User: What is the target, and where does the binder sit?

Advisor: The target is the alpha subunit of the 6-hydroxypseudooxynicotine dehydrogenase complex from Pseudomonadota, possibly just one domain. The site is mostly loops and helices, mixing methionine-rich patches with charged side chains. All structures here are model-generated, and binding effects are predicted from them rather than measured.

User: The target sequence is: MKAAPFDYVRADSLSHALETLNQFGGDAKLIAGGQSLVPMMAMRLARPTCLIDINRLDSLKDIQLQAHEVKLGAGVRQRDLEFHPQLNSHLPLIAKGIQWVGHEQTRNRGTVGGSLVHADPSAELALAALVLDVRLQLESQTDGVRTLQAADFFLGPMFTAVGETEALTDITWPVWQGGRIGTAFEETAIRKGDFAMASAACQIQTTADGAISKISFGLGGVDGTPLVYPELAASLMGQNMTPELAQHIAHAAAQQSQPGSDMHASAEYRKHLAQALLTRALLSAYQESVNAQVA

The starting minibinder, of 77 residues, is: SALAYAPILYHLYYYLPKYMPPKLKKLFEEFLKLANKMEEVPGGNYPDEDEERLEELQEKIADEFSAWSKKKGLNYY

The two are predicted to dock like this:
Amino acid sequence: MKAAPFDYVRADSLSHALETLNQFGGDAKLIAGGQSLVPMMAMRLARPTCLIDINRLDSLKDIQLQAHEVKLGAGVRQRDLEFHPQLNSHLPLIAKGIQWVGHEQTRNRGTVGGSLVHADPSAELALAALVLDVRLQLESQTDGVRTLQAADFFLGPMFTAVGETEALTDITWPVWQGGRIGTAFEETAIRKGDFAMASAACQIQTTADGAISKISFGLGGVDGTPLVYPELAASLMGQNMTPELAQHIAHAAAQQSQPGSDMHASAEYRKHLAQALLTRALLSAYQESVNAQVA
Amino acid sequence: SALAYAPILYHLYYYLPKYMPPKLKKLFEEFLKLANKMEEVPGGNYPDEDEERLEELQEKIADEFSAWSKKKGLNYY
Repeated sequence: MKAAPFDYVRADSLSHALETLNQFGGDAKLIAGGQSLVPMMAMRLARPTCLIDINRLDSLKDIQLQAHEVKLGAGVRQRDLEFHPQLNSHLPLIAKGIQWVGHEQTRNRGTVGGSLVHADPSAELALAALVLDVRLQLESQTDGVRTLQAADFFLGPMFTAVGETEALTDITWPVWQGGRIGTAFEETAIRKGDFAMASAACQIQTTADGAISKISFGLGGVDGTPLVYPELAASLMGQNMTPELAQHIAHAAAQQSQPGSDMHASAEYRKHLAQALLTRALLSAYQESVNAQVA
Repeated sequence: SALAYAPILYHLYYYLPKYMPPKLKKLFEEFLKLANKMEEVPGGNYPDEDEERLEELQEKIADEFSAWSKKKGLNYY
């Protein structure tokens, strides 16, 4: 089956892209890497009347590294982020999580912003964005710039707070400072590169004596959106992570999830899987934080 | 071939059934049931009638899904 007919516009600037989006009132779609949109169009599941190509907009491809944060343009390629020499030092959770994203060819074309706006419940970058509590900058011709926290961005499967004439332009990732940081990203899929059945992500910081001083963790693929657990994280402050504590927290987190059942696995199996993955992520990230050198 | 779409349609059906209109949900279920039956046939020797029906279901899904997803505001990049 071929895609339905559409007009194609190559944007010369962000202003040009936003003006064109506004003119079409929801009948146009931005195209960046096309890793979600192109297959949907080939099946005619998506039928935009206009595609607005933003791939030439260098203003959307900027990577700004600062001590306290990394500002990523939404058009940054997943491959360019993956191989950035400062990725592991600033965003170690992404360094681990991005290796799970699709195949190499997918990462060559897929963008960071495209992954977040697609909002697949199993998407690795979306889970990392929630765990790290990113800020997302949206822009439209009519309403200008607005900023959202990650917790307000994901509204459901393939559904975000992005308006039909809005573009995600930038994602600002907090950088944890002070050393003794550990991370883990765990997932299980039927095959590597396939959609995850469940995933878990954790970033943790400890004091010199091994007490938890900062922690965030979440689950992917086990609800309509990625999940983050700030209240469970708060309960861990000042404690040492033991296998028993990790198992207790992971159980509580998994019980709050709402996975579906299908021919591959029951909801109960998916909760059990999520608990096991998060238990491992908590222990692995904790051990890494204890073993890490102070920067 | 419409059978090649099964993995993507399965993924959509796994996460979206609570949000789908009943007509669209039923089309996905019929498609996936037929696709599973066809994949069980050794050597890909399934009847031509099954391939024709699968293509018909895919076209109906495309029409219903595209209209629903536009109205709902589903996001793609």

In the binder's first helix, what happens with His11 to Lys and Tyr15 to Phe?

Advisor: Predicted binding is about unchanged from the parent, meaning the best design so far. Lys11 trades histidine's hydrogen bond to the target's Asp120 for a salt bridge, so the acid keeps a partner. Phe15 loses the hydrogen bond to the target's Gly221 backbone, but stays against Pro121 and Pro157 and adds Phe195. Neither replacement is kept.

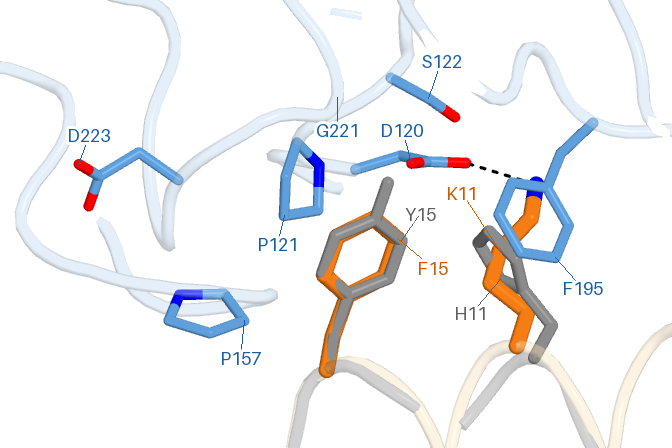
His11 to Lys and Tyr15 to Phe near the target's Asp120, Pro121 and Gly221, with old side chains gray, new ones orange and target residues blue. These views use one predicted model apiece and draw its polar contacts as dashes; a bond that most other predictions lack is treated as absent in the text.

User: What about Tyr15 to Arg with Tyr77 to Thr, at the binder's C-terminus?

Advisor: This mutant ranks lower. Arg15 hydrogen-bonds to the target's Ser122 and Ala196 backbone, but leaves Pro157 and Gly221 and brings positive charge near Arg270. The smaller Thr77 gives up the target's Leu30, Gly113 and Leu168. Repulsion or lost packing could be responsible.

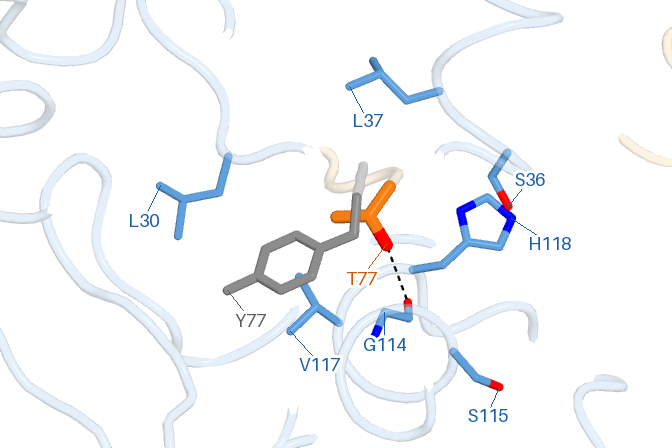
Tyr77 to Thr near the target's Leu30, Leu37, Gly114 and Val117.

User: And Gln58 to Tyr and Ser66 to Asn in the third helix, plus Leu74 to Ile in the tail?

Advisor: Predicted binding is reduced. Tyr58 adds packing against the target's Met43, and Ile74 stays on Met158. Asn66 hydrogen-bonds to the target's Arg47 backbone but leaves Leu45. The binder's Leu9, Leu12 and Leu16 also lose hydrophobic contacts, which may outweigh the additions.

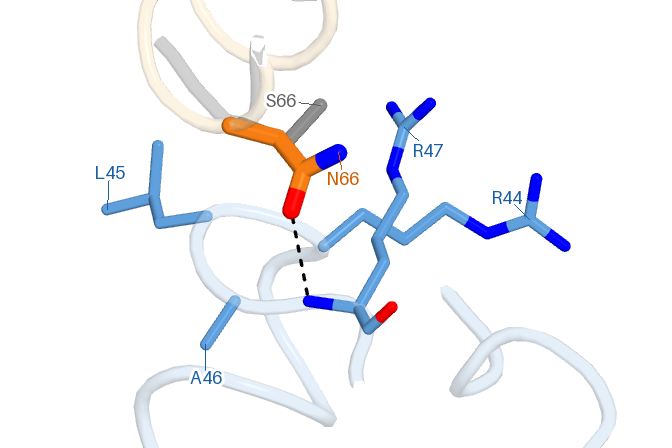
Ser66 to Asn beside the target's Leu45 and Arg47.

User: How do Gln58 to His, Phe65 to Tyr and the tail's Asn75 to Tyr fare?

Advisor: They give a predicted gain and make the new parent. His58 keeps glutamine's contact with the target's Met1 and hydrogen bond to the Met43 backbone, while adding packing on Met43. Tyr65 covers the target's Met40 and Leu45, as phenylalanine does. Tyr75 moves from the target's Val117, Met158 and Thr160 to lie along Val162 through Glu164, hydrogen-bonding to their backbone. The extra ring packing may help, though no replacement can be credited alone.

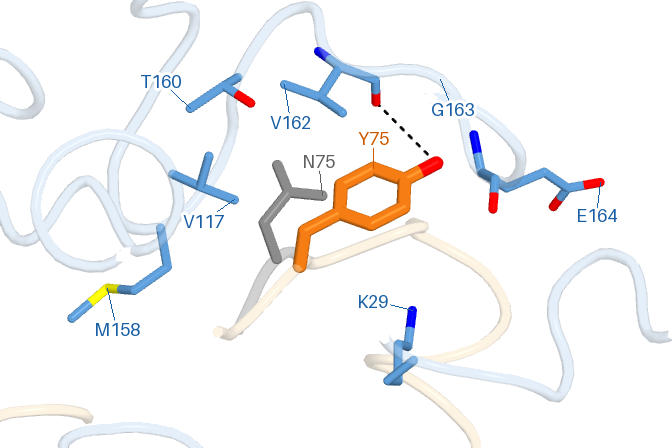
Asn75 to Tyr near the target's Thr160, Val162 and Glu164.

User: What does Tyr15 to Phe do by itself?

Advisor: The mutant ranks about level, so the parent stays. The ring still rests on the target's Pro121 and Gly221, suggesting that the lost hydroxyl and its hydrogen bond matter little.

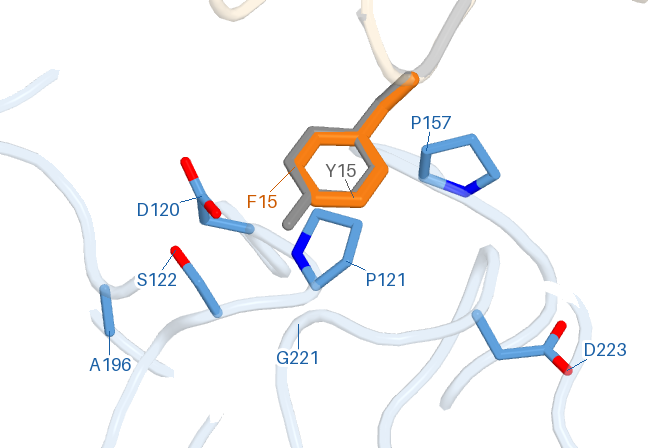
Tyr15 to Phe beside the target's Pro121 and Gly221.

User: What about Leu16 to Asn in the first helix, Ala62 to Asp in the third, and Tyr76 to Thr in the tail?

Advisor: The predicted loss is large, and no reliable pose emerges. In the parent, Leu16 touches the target's Pro157 and Met158, Ala62 sits against Arg44, and Tyr76 covers Leu37, Met40, Ala46 and His118. Smaller, polar side chains at 16 and 76 plausibly strip away hydrophobic packing, while aspartate may crowd position 62.

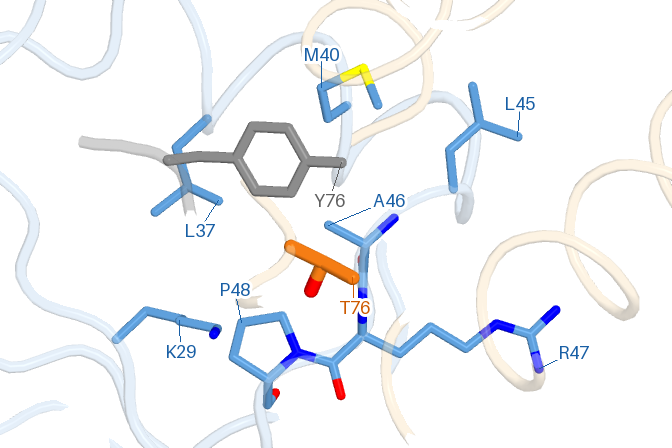
Tyr76 to Thr, overlaid on the parent's pose, near the target's Leu37, Met40 and Ala46.

User: And His11 to Tyr, Leu12 to Trp and Ala62 to Trp?

Advisor: This mutant is predicted to bind far more weakly, and its placement is uncertain. In the parent, His11 hydrogen-bonds to the target's Asp120, Leu12 rests on Met40, and Ala62 meets Arg44. Every replacement adds bulk at an existing contact, so crowding is a reasonable guess.

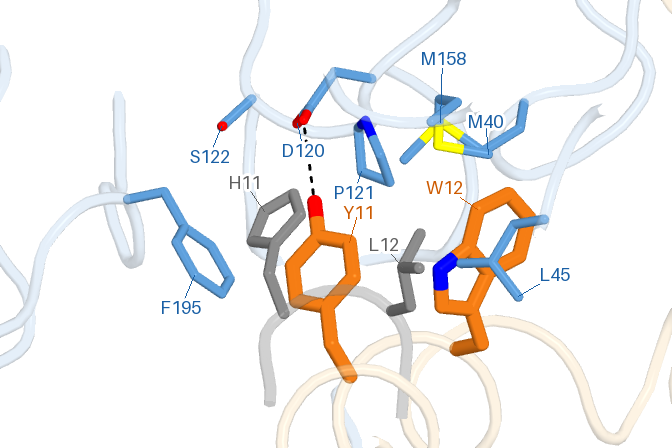
His11 to Tyr and Leu12 to Trp near the target's Met40, Asp120 and Phe195.

User: What comes of Ile8 to Leu, in the first helix, with Leu74 to Lys?

Advisor: Predicted binding barely moves, and neither is carried forward. Leu8 keeps isoleucine's hydrophobic contact with the target's Met43 and reaches Phe195. Lys74 loses the target's Phe159 but stays on Met158 and hydrogen-bonds to the His118 and Met158 backbones, perhaps an even trade.

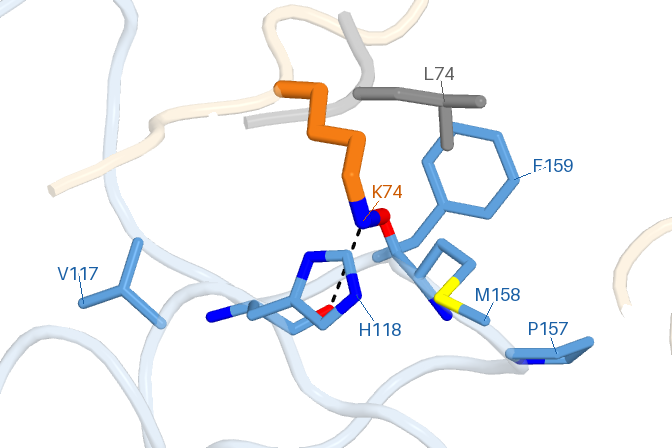
Leu74 to Lys near the target's His118, Met158 and Phe159.

User: How about Tyr77 to Leu alone?

Advisor: It ranks about the same, leaving the parent in place. Tyrosine lies against the target's Leu30, Gly113, Gly114 and Val117 and hydrogen-bonds to the Leu168 backbone, whereas leucine finds no lasting contact. That terminal packing apparently contributes little.

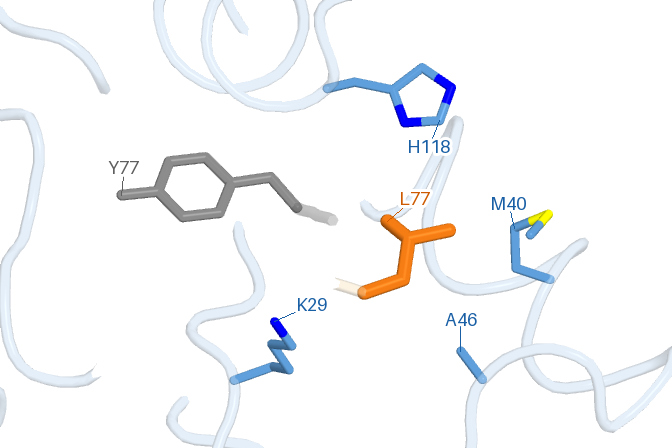
Tyr77 to Leu, with the parent overlaid on the new pose, near the target's Lys29, Met40 and His118.

User: And Ser66 to Phe with Leu74 to Asn?

Advisor: Predicted binding is improved, and this becomes the parent. Phe66 meets the target's Arg47, as serine does, but an aromatic ring offers arginine a broader surface. Asn74 leaves the target's Lys29, Met158 and Phe159 for Glu164. The binder's Ala62 gains a backbone hydrogen bond with Arg47, and its Leu9 shifts from Leu45 to Met43. A closer fit around Arg47 is plausible, but either replacement could drive the gain.

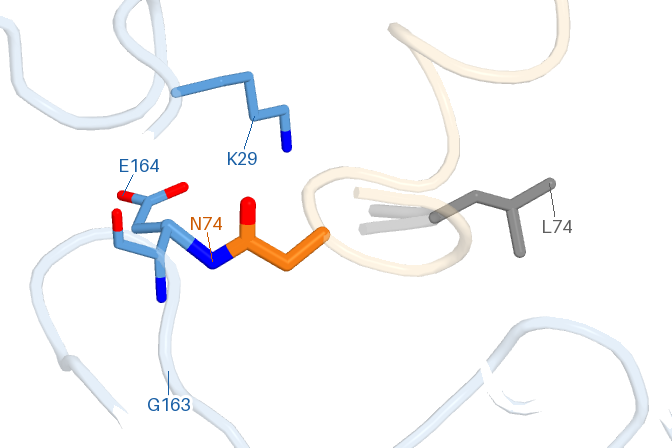
Leu74 to Asn, with the preceding parent overlaid on the new pose, near the target's Lys29 and Glu164.

User: What does Tyr77 to Met do?

Advisor: Predicted binding is essentially unchanged, so tyrosine stays. In this parent it touches only the target's Val117, and methionine merely grazes Lys29, Leu45 and Ala46. Both this and the leucine result fit a loosely held terminus.

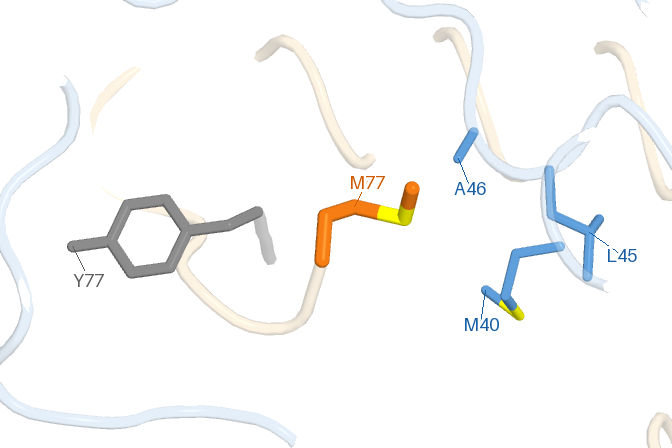
Tyr77 to Met, with the parent overlaid on the new pose, near the target's Leu45 and Ala46.

User: What about Tyr14 to Val in the first helix, with Ala62 to Gln and Tyr75 to Arg?

Advisor: The combination is expected to hurt badly, and gives no dependable pose. The parent's Tyr14 packs against the target's Gly260, Asp262 and Arg270, hydrogen-bonding to Arg270 and the Gly260 backbone. Valine lacks both the reach and the hydroxyl. Gln62 may crowd the target's Arg44 and Arg47, while Arg75 removes a ring that here touches Phe159. Their shares of the loss cannot be separated.

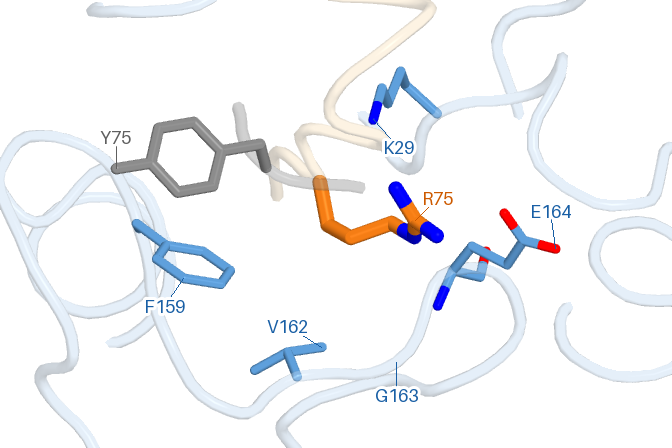
Tyr75 to Arg, overlaid on the parent's pose, near the target's Phe159 and Glu164.

User: And Pro17 to Ser, in the first helix?

Advisor: This mutant ranks higher and becomes the parent. Neither residue holds a contact with the target, but the neighboring binder residue Leu16 gains one with the target's Met158. Proline lacks a backbone NH and can distort helices, so removing it may let this helix settle better.

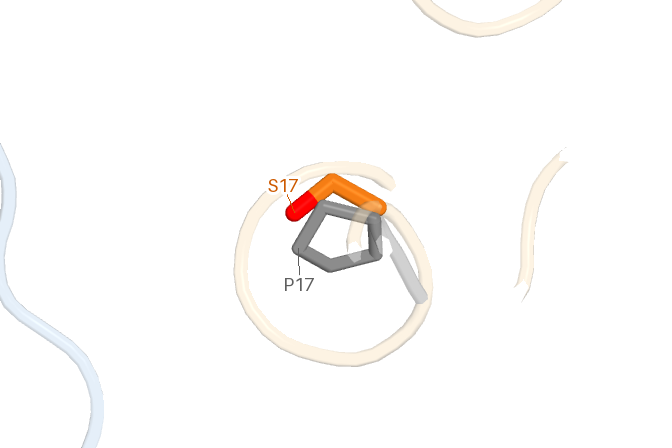
Pro17 to Ser, with no target residue close enough to draw.

User: What about Arg53 to Lys, in the third helix?

Advisor: There is no clear predicted change, and arginine stays. The replacement preserves the positive charge, and neither side chain engages the target consistently.

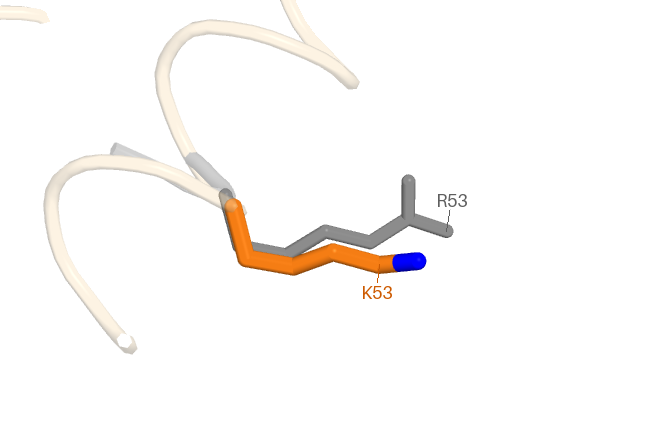
Arg53 to Lys, with no target residue close enough to draw.

User: Which design is best overall?

Advisor: It combines Pro17 to Ser, Gln58 to His, Phe65 to Tyr, Ser66 to Phe, Leu74 to Asn and Asn75 to Tyr. It ranks far above the start, with a confidently predicted interface.

Its sequence is: SALAYAPILYHLYYYLSKYMPPKLKKLFEEFLKLANKMEEVPGGNYPDEDEERLEELHEKIADEYFAWSKKKGNYYY

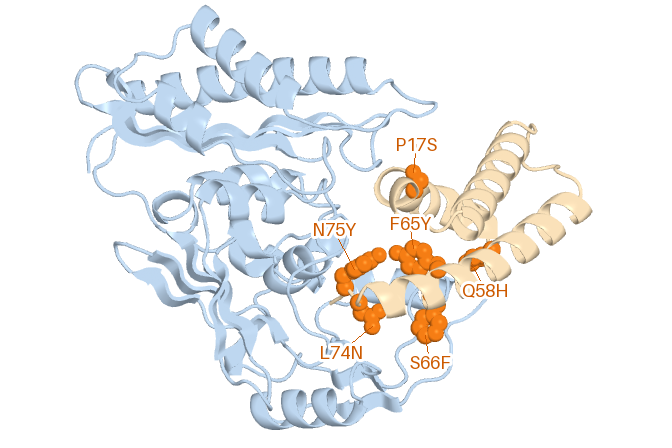
The final complex, with the target pale blue, the binder pale orange and side chains that differ from the start as orange spheres.

User: So what does this target want from a binder?

Advisor: The predictions favor a first helix with hydrophobic side chains at 5, 8, 9, 12 and 16 against the target's Met40, Met43, Pro157 and Met158. They also favor a partner for the target's Asp120 at 11, tyrosines at 10 and 14 around Asp262, and an aromatic ring at 15 against Pro121. Serine is preferred to proline at 17.

In the third helix, the best design places rings at 58, 65 and 66 against the target's Met43, Leu45 and Arg47, while its Asp63 and Lys70 form salt bridges with the target's Arg47 and Asp27. The tail's contacts shift between models, and position 77 tolerates leucine or methionine.

Enlarging Ala62 looks risky, since every mutant doing so shows a large predicted loss, though always alongside other replacements. With the same caveat, the predictions argue against bulkier residues at 11 and 12, valine at 14, arginine at 15, and small polar residues at 16 and 76.